Q: How does this starting antibody Fv sit on its target, a DUF1659 domain-containing protein from Jeotgalibacillus?

Target: MAVSYVSDVKLRLVFEDGLKQDGTPVLKRKTLSRIRFAATADQLHNTAQALSSLCSYSLIDTERVETSGIQPF

Starting design: VH: EVQLVQSGAEVKKPGSSVKVSCKASGGIFSNYAYSWVRQAPGQGLEWMGVINLKKGFINYAQKFQGRVTITADESTSTAYMELSSLRSEDTAVYYCARNDFIKLTIDYWGQGTLVTVSS VL: NFMLTQPHSVSESPGKTVTISCTRSSGDDVEGPIQWYQQRPGSAPTTVIYEDDERPSGVPDRFSGSIDSSSNSASLTISGLKTEDEADYYCQSLDVSTLAFVFGGGTKLTVL

Predicted starting complex, target first:
């Protein structure tokens, strides 16, 4: 039997910087690596909104990225 | 090529104001935020504030709130920092700096402007 | 809000390796990345490390950055130390709660 455990949490901000010539969006991503495991969706959302004020691009998505280790019992 | 060219050195009396300019080239001016950082003789770097013109966002370090005004003029690609009620402790080199927000870092620094406050 | 604490000075001989520490006074739920700036006397700072461990173009690979989360610290490591590395070094991070840039007090590196 195996168990999983969260070993890392990252916050990824997705920005749009206009459109390409073919009409698809130009996406820019920024990942913050040191996120406390207990950070809530509200805290991450508020952080992303605040950081977007420093950026000329439009924030279109905020992602919590978890990495889980898998260990045997 | 990205360059940040600042206005020349200034000598000011206590109680007066100084306004330092920073002309940016090598990019679209409004696509970046601009910070001001000062360094007193023999001391470390001290962040003063930032402006993002496109977002209409300005933020000041608490120490300078009420004395500093940061502005920008897109038509001339120039950022400005004005510090009022000058004291001798305000003698420093004042740097403008361009923020690359995606990398959360300063990617270019101006050459610095020495402001000397003497009675 | 938080402070970044650096040693006032470090020294080491040419060819050796030096490590400069940067300790964050408190942890937050979201921490901004660490940057490192080099400042030679009479010059503006230049970036030598950004995003914890990335080097800008033109910075030699003997400069490296690392993070130790267990001690709330970051490190700048300079291997193969050269006399031109003698400078002041500053760490910096963004305080995400206030949107203020926080600088460490700086470390004078002497190459003897």
């Amino acid at each position: 039997m195996a168990v999983s455990y969260v070993s890392d949490v990252k916050l990824r901000l997705v920005f749009e910087d206009g459109l390409k010539q073919d009409g698809t969006p130009v996406l820019k991503r920024k990942t913050l690596s040191r996120i406390r495991f207990a950070a809530t969706a509200d805290q991450l959302h508020n952080t992303a909104q605040a950081l977007s004020s420093l950026c000329s691009y439009s924030l279109i998505d905020t992602e919590r990225v978890e990495t889980s280790g898998i260990q045997p019992f | 090529e990205v360059q940040l060219v600042q206005s020349g050195a200034e000598v000011k009396k206590p109680g007066s104001s100084v306004k330092v300019s920073c002309k940016a080239s090598g990019g679209i001016f409004s696509n970046y935020a601009y910070s001001w950082v000062r360094q007193a003789p023999g001391q470390g770097l001290e962040w003063m504030g930032v402006i993002n013109l496109k977002k209409g966002f300005i933020n000041y370090a608490q120490k300078f709130q009420g004395r500093v005004t940061i502005t920008a003029d897109e038509s001339t690609s120039t950022a400005y920092m004005e510090l009022s009620s000058l004291r001798s402790e305000d003698t420093a080199v004042y740097y403008c700096a361009r923020n690359d927000f995606i990398k959360l870092t300063i990617d270019y620094w101006g050459q610095g402007t020495l402001v000397t406050v003497s009675s | 809000n938080f402070m970044l604490t650096q040693p006032h000075s470090v020294s080491e001989s040419p060819g050796k390796t030096v490590t400069i520490s940067c300790t964050r006074s408190s942890g937050d739920d979201v921490e901004g990345p660490i940057q490192w700036y080099q400042q030679r006397p009479g010059s503006a700072p230049t970036t030598v490390i950004y995003e914890d461990d990335e080097r800008p173009s033109g910075v030699p690979d003997r400069f490296s950055g690392s993070i130790d989360s267990s001690s709330n610290s970051a490190s700048l490591t300079i291997s193969g130390l050269k006399t031109e590395d003698e400078a002041d070094y500053y760490c910096q991070s963004l305080d995400v709660s206030t949107l203020a840039f926080v600088f460490g007090g700086g470390t004078k590196l002497t190459v003897l």

A: Structures and outcomes here are all predictions, with no experimental measurement behind them. With each chain numbered sequentially, heavy-chain CDR-H2 meets target S52 through Y57, where a helix runs into a loop, and CDR-H3 touches target F15, L54, C55 and Y57. Light-chain CDR-L1 follows target R34 through R36, while CDR-L3 rests on the helix. Each trial modifies the template, meaning the best design so far.

Q: Heavy-chain F57 rests against target S53 and L54. Would F57S hurt the binder's grip?

A: Yes, predicted binding is far weaker, and no reliable pose emerges. Serine is probably too small and polar to replace a ring covering the helix end.

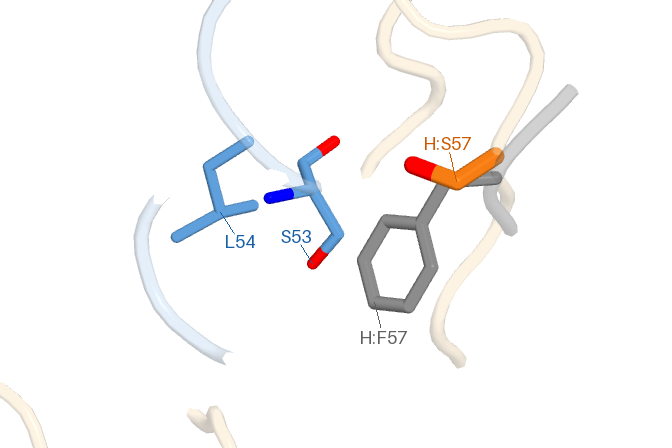
Heavy-chain F57S is laid onto the earlier pose, with the old side chain gray, the new one orange and target S53 and L54 blue. The close-ups each come from a single predicted structure, whose polar contacts are dashed; the discussion ignores those that don't recur across predictions.

Q: Heavy-chain N52 hydrogen-bonds to the backbone of target S53. Does N52D leave the target bound more firmly?

A: No, far less firmly in the prediction, with no dependable pose. Aspartate keeps the size but lacks the amide's hydrogen-bond donor, and its charge may repel backbone carbonyls.

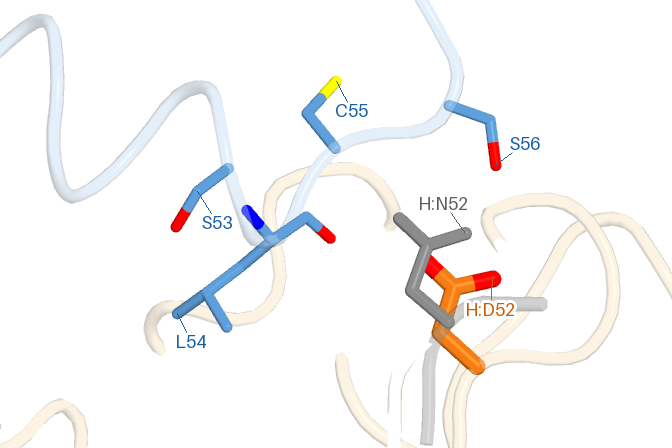
Heavy-chain N52D is shown with target S53 through S56.

Q: Heavy-chain K55 hydrogen-bonds to the backbone of target S52, C55 and Y57, and leans on that cysteine. Does K55F hold on more tightly?

A: Seemingly not; the modelled grip loosens sharply and the pose becomes uncertain. Lysine likely caps the carbonyls exposed at the helix end, which phenylalanine cannot do.

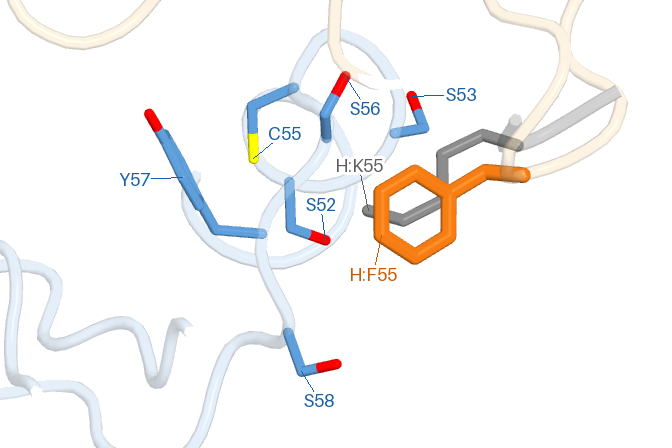
Heavy-chain K55F appears near target S52, C55 and Y57.

Q: Can heavy-chain F57R, replacing the ring against target S53 and L54, be regarded as beneficial?

A: No, it is predicted to be highly detrimental, leaving no trustworthy pose. Arginine is large, so bulk alone apparently cannot replace a flat, nonpolar surface.

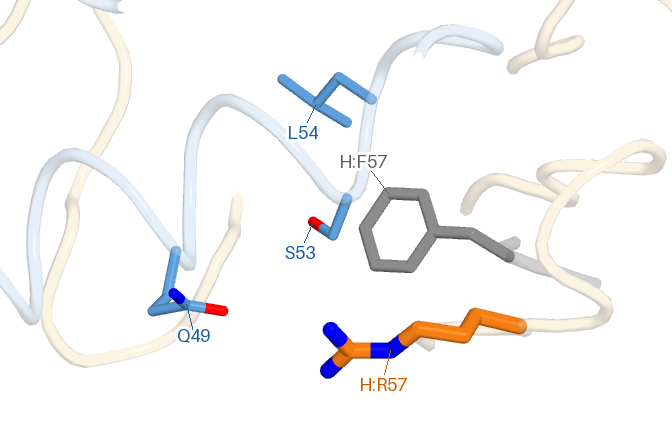
Heavy-chain F57R is drawn with target Q49, S53 and L54.

Q: Heavy-chain K54 lies against target S56. Would K54L hurt the grip?

A: Yes, it is expected to weaken binding. Leucine still touches target S56, so the contacts do not explain the loss.

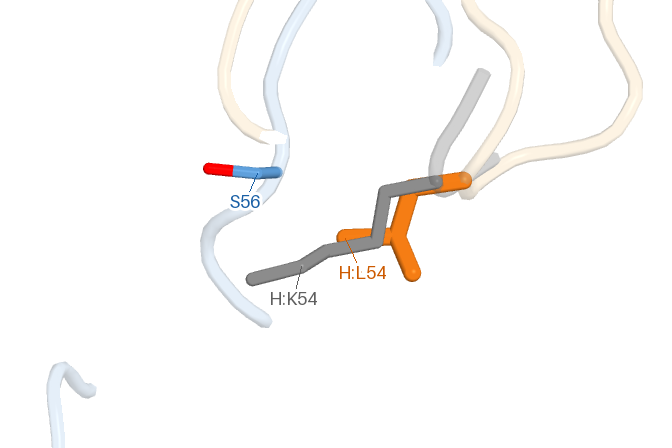
Heavy-chain K54L is shown beside target S56.

Q: Heavy-chain I102 contacts target F15 and Y57. Is the target bound more firmly with I102F?

A: Yes, more firmly by prediction, and I102F enters the template. Phenylalanine keeps both contacts, reaches target K28, R29, K30 and C55, and hydrogen-bonds through its backbone to target K30. The larger ring probably fills the space between strand and loop better.

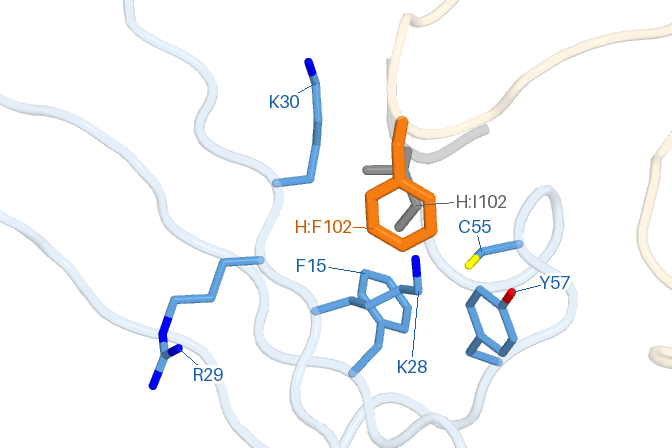
Heavy-chain I102F appears among target F15, K28, R29, K30, C55 and Y57.

Q: On this template, does heavy-chain F57N, exchanging the ring on target S53 and L54 for an amide, hold on more tightly?

A: Seemingly not; its computed grip is far looser. Asparagine touches target S53 and bonds to its backbone, but both this position and heavy-chain V50 lose target L54. A hydrogen bond apparently cannot repay the lost nonpolar cover.

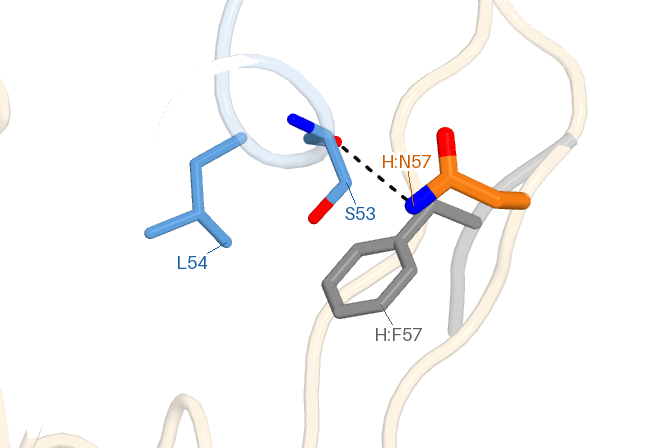
Heavy-chain F57N is drawn with target S53 and L54.

Q: Light-chain E31 lies along target R34, pairing backbones and forming a salt bridge. Can E31R be considered beneficial?

A: No, the prediction is that it is detrimental. Arginine only grazes target S33 and R34, and light-chain D29 and G32 lose their backbone hydrogen bonds, while CDR-L3 contacts shift. Repulsion between the arginines may push CDR-L1 away.

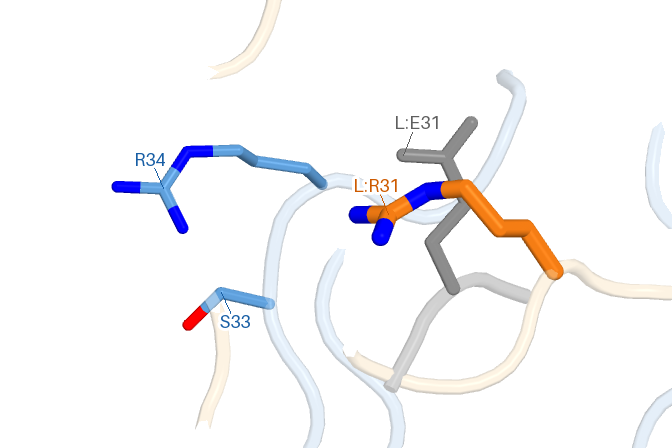
Heavy and light chains aside, this close-up shows light-chain E31R with target S33 and R34.

Q: Heavy-chain I58 has no consistent contact with the target. Would I58T hurt the grip?

A: No, it is predicted to improve it, and I58T joins I102F in the template. Threonine makes no lasting target contact either, so the gain is unexplained, though an indirect effect on CDR-H2 is possible.

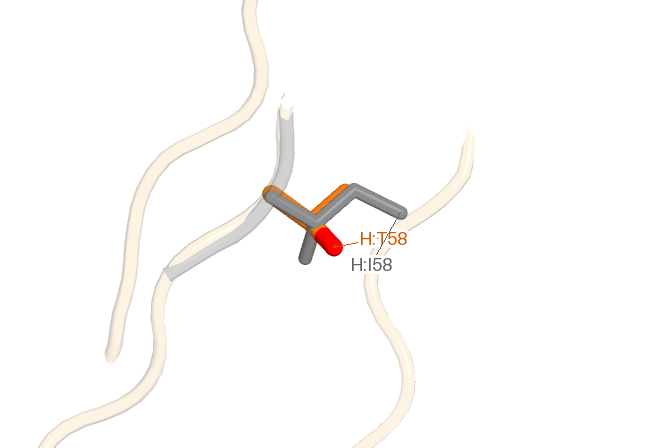
Heavy-chain I58T is shown with no target residue close enough to draw.

Q: Light-chain L94 touches target L54. Does L94G leave the target more firmly bound?

A: No, much less firmly as modelled, and the binder's placement is uncertain. Glycine probably leaves a cavity beside target L54 and may also loosen CDR-L3.

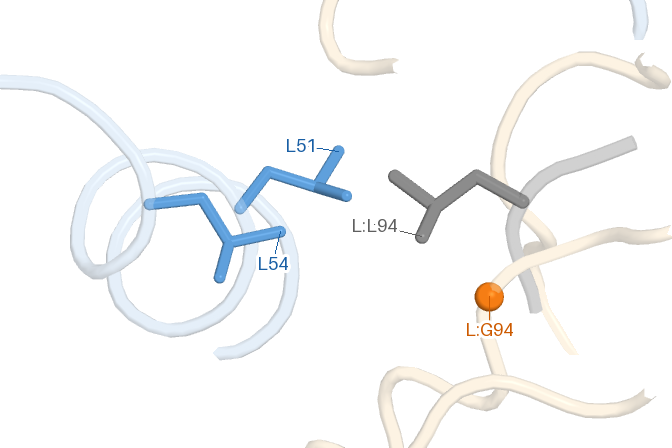
Light-chain L94G appears with target L51 and L54.

Q: In the template, heavy-chain N52 hydrogen-bonds to the backbone of target S53 and C55. Does N52F hold on more tightly?

A: Seemingly not; the predicted grip loosens. The ring touches target S53 through S56 but forms neither bond. Heavy-chain V50 and light-chain L94 lose target L54, and heavy-chain N31 loses its bond to target S56. As with aspartate, the missing amide is the likely problem.

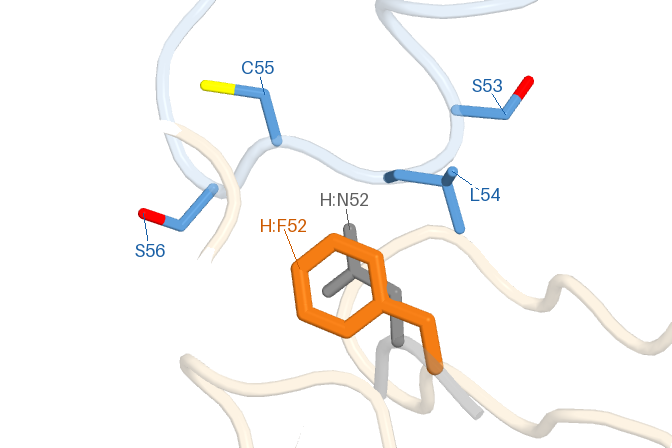
Heavy-chain N52F is drawn alongside target S53 through S56.

Q: Light-chain D29 rests on target R36, with a salt bridge and backbone pairing, and hydrogen-bonds to target Q43. Is D29Y beneficial?

A: No, it is about neutral in the prediction, so the template stays. Tyrosine keeps the backbone pairing, touches target R36, A39 and Q43, and hydrogen-bonds to target T47 and the Q43 backbone. These contacts may offset the lost salt bridge.

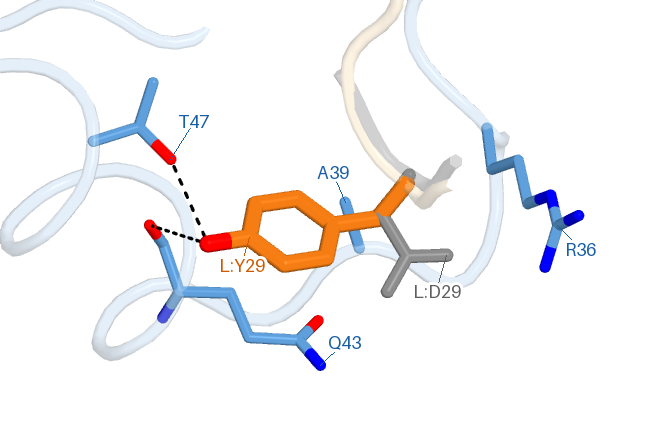
Light-chain D29Y is shown with target R36, A39, Q43 and T47.

Q: Light-chain G32 hydrogen-bonds through its backbone to target R34. Would G32Q hurt the grip?

A: No, predicted binding holds roughly steady, and the template keeps glycine. Glutamine loses that bond but reaches target L51, while light-chain L99 trades target L51 for L54. The gains and losses plausibly cancel.

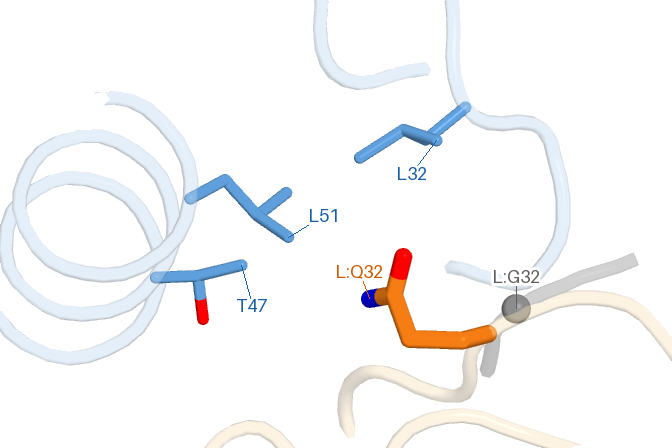
Light-chain G32Q appears near target L32, T47 and L51.

Q: Heavy-chain F102 contacts target F15, K28 through K30, C55 and Y57. Does F102H bind the target more firmly?

A: No, far less firmly, according to the prediction. Histidine retains only the contact with target K28 and the backbone bond to target K30. Its smaller, more polar ring seems ill suited to target F15 and Y57, which isoleucine and phenylalanine both reach.

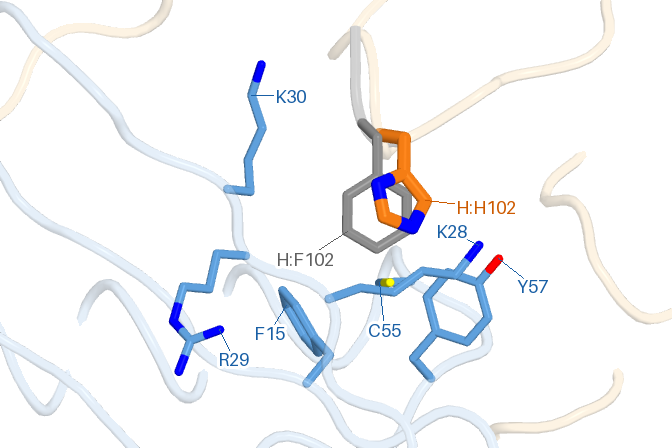
Heavy-chain F102H is drawn with target F15, K28, K30 and Y57.

Q: Light-chain V96 sits against target T47 and L51. Does V96L hold on more tightly?

A: Seemingly not; the computed grip stays similar, and the template keeps valine. Leucine touches the same residues, suggesting that either aliphatic side chain suits this patch.

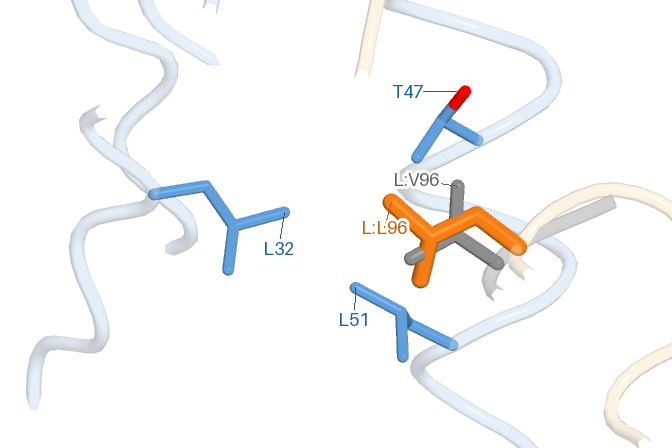
Light-chain V96L is shown beside target L32, T47 and L51.

Q: Heavy-chain N99 makes no persistent target contact. Can N99F be regarded as beneficial?

A: Yes, it is predicted to be beneficial, and it enters the template. Phenylalanine reaches target L54, as does light-chain L99. Light-chain D29 gains packing against target A39 and Q43, although heavy-chain N31 loses its bond to target S56. Fuller burial of target L54 is the likely advantage.

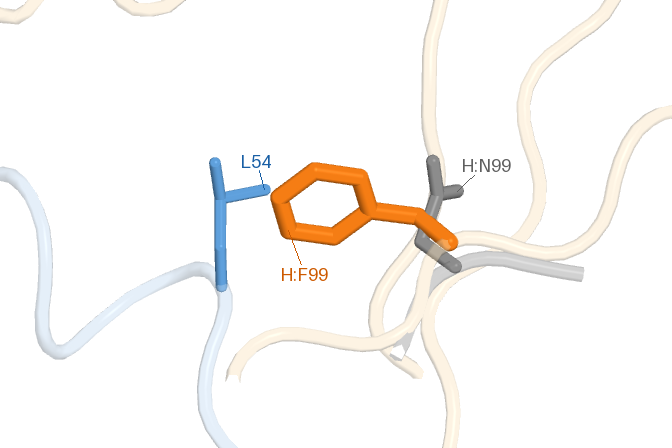
Heavy-chain N99F appears next to target L54.

Q: Which design ranks best overall?

A: The one carrying heavy-chain I58T+N99F+I102F. Its predicted binding is far better than the starting design's, and its interface is modelled with confidence.

Final design: VH: EVQLVQSGAEVKKPGSSVKVSCKASGGIFSNYAYSWVRQAPGQGLEWMGVINLKKGFTNYAQKFQGRVTITADESTSTAYMELSSLRSEDTAVYYCARFDFFKLTIDYWGQGTLVTVSS VL: NFMLTQPHSVSESPGKTVTISCTRSSGDDVEGPIQWYQQRPGSAPTTVIYEDDERPSGVPDRFSGSIDSSSNSASLTISGLKTEDEADYYCQSLDVSTLAFVFGGGTKLTVL

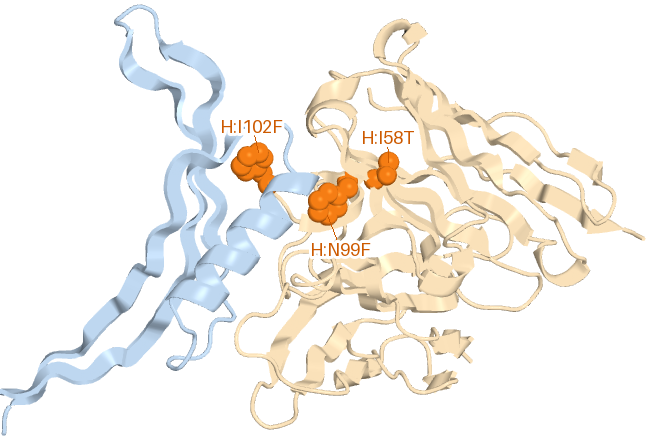
The whole final complex shows the target in pale blue and the binder in pale orange, with side chains that differ from the start as orange spheres.

Q: What does this target want from a binder?

A: The predictions favor a nonpolar enclosure around target L54, including heavy-chain F57, F99 and F101 and light-chain L94. Beside target F15 and Y57, they prefer a large hydrophobic ring at heavy-chain 102. At the helix end, they favor hydrogen-bond donors for the target backbone, supplied by heavy-chain N52 and K55. The target's basic residues are matched by acids: light-chain E31 and D52 for target R34, and light-chain E51 for target K30.

Lysine at heavy-chain 54 and threonine at heavy-chain 58 are also preferred, for reasons the contacts leave open. Light-chain D29Y, G32Q and V96L are each tolerated without clear gain.

The predictions argue against polar or charged replacements at heavy-chain 57, histidine at heavy-chain 102, glycine at light-chain 94, arginine at light-chain 31, and giving up the side-chain donors at heavy-chain 52 and 55.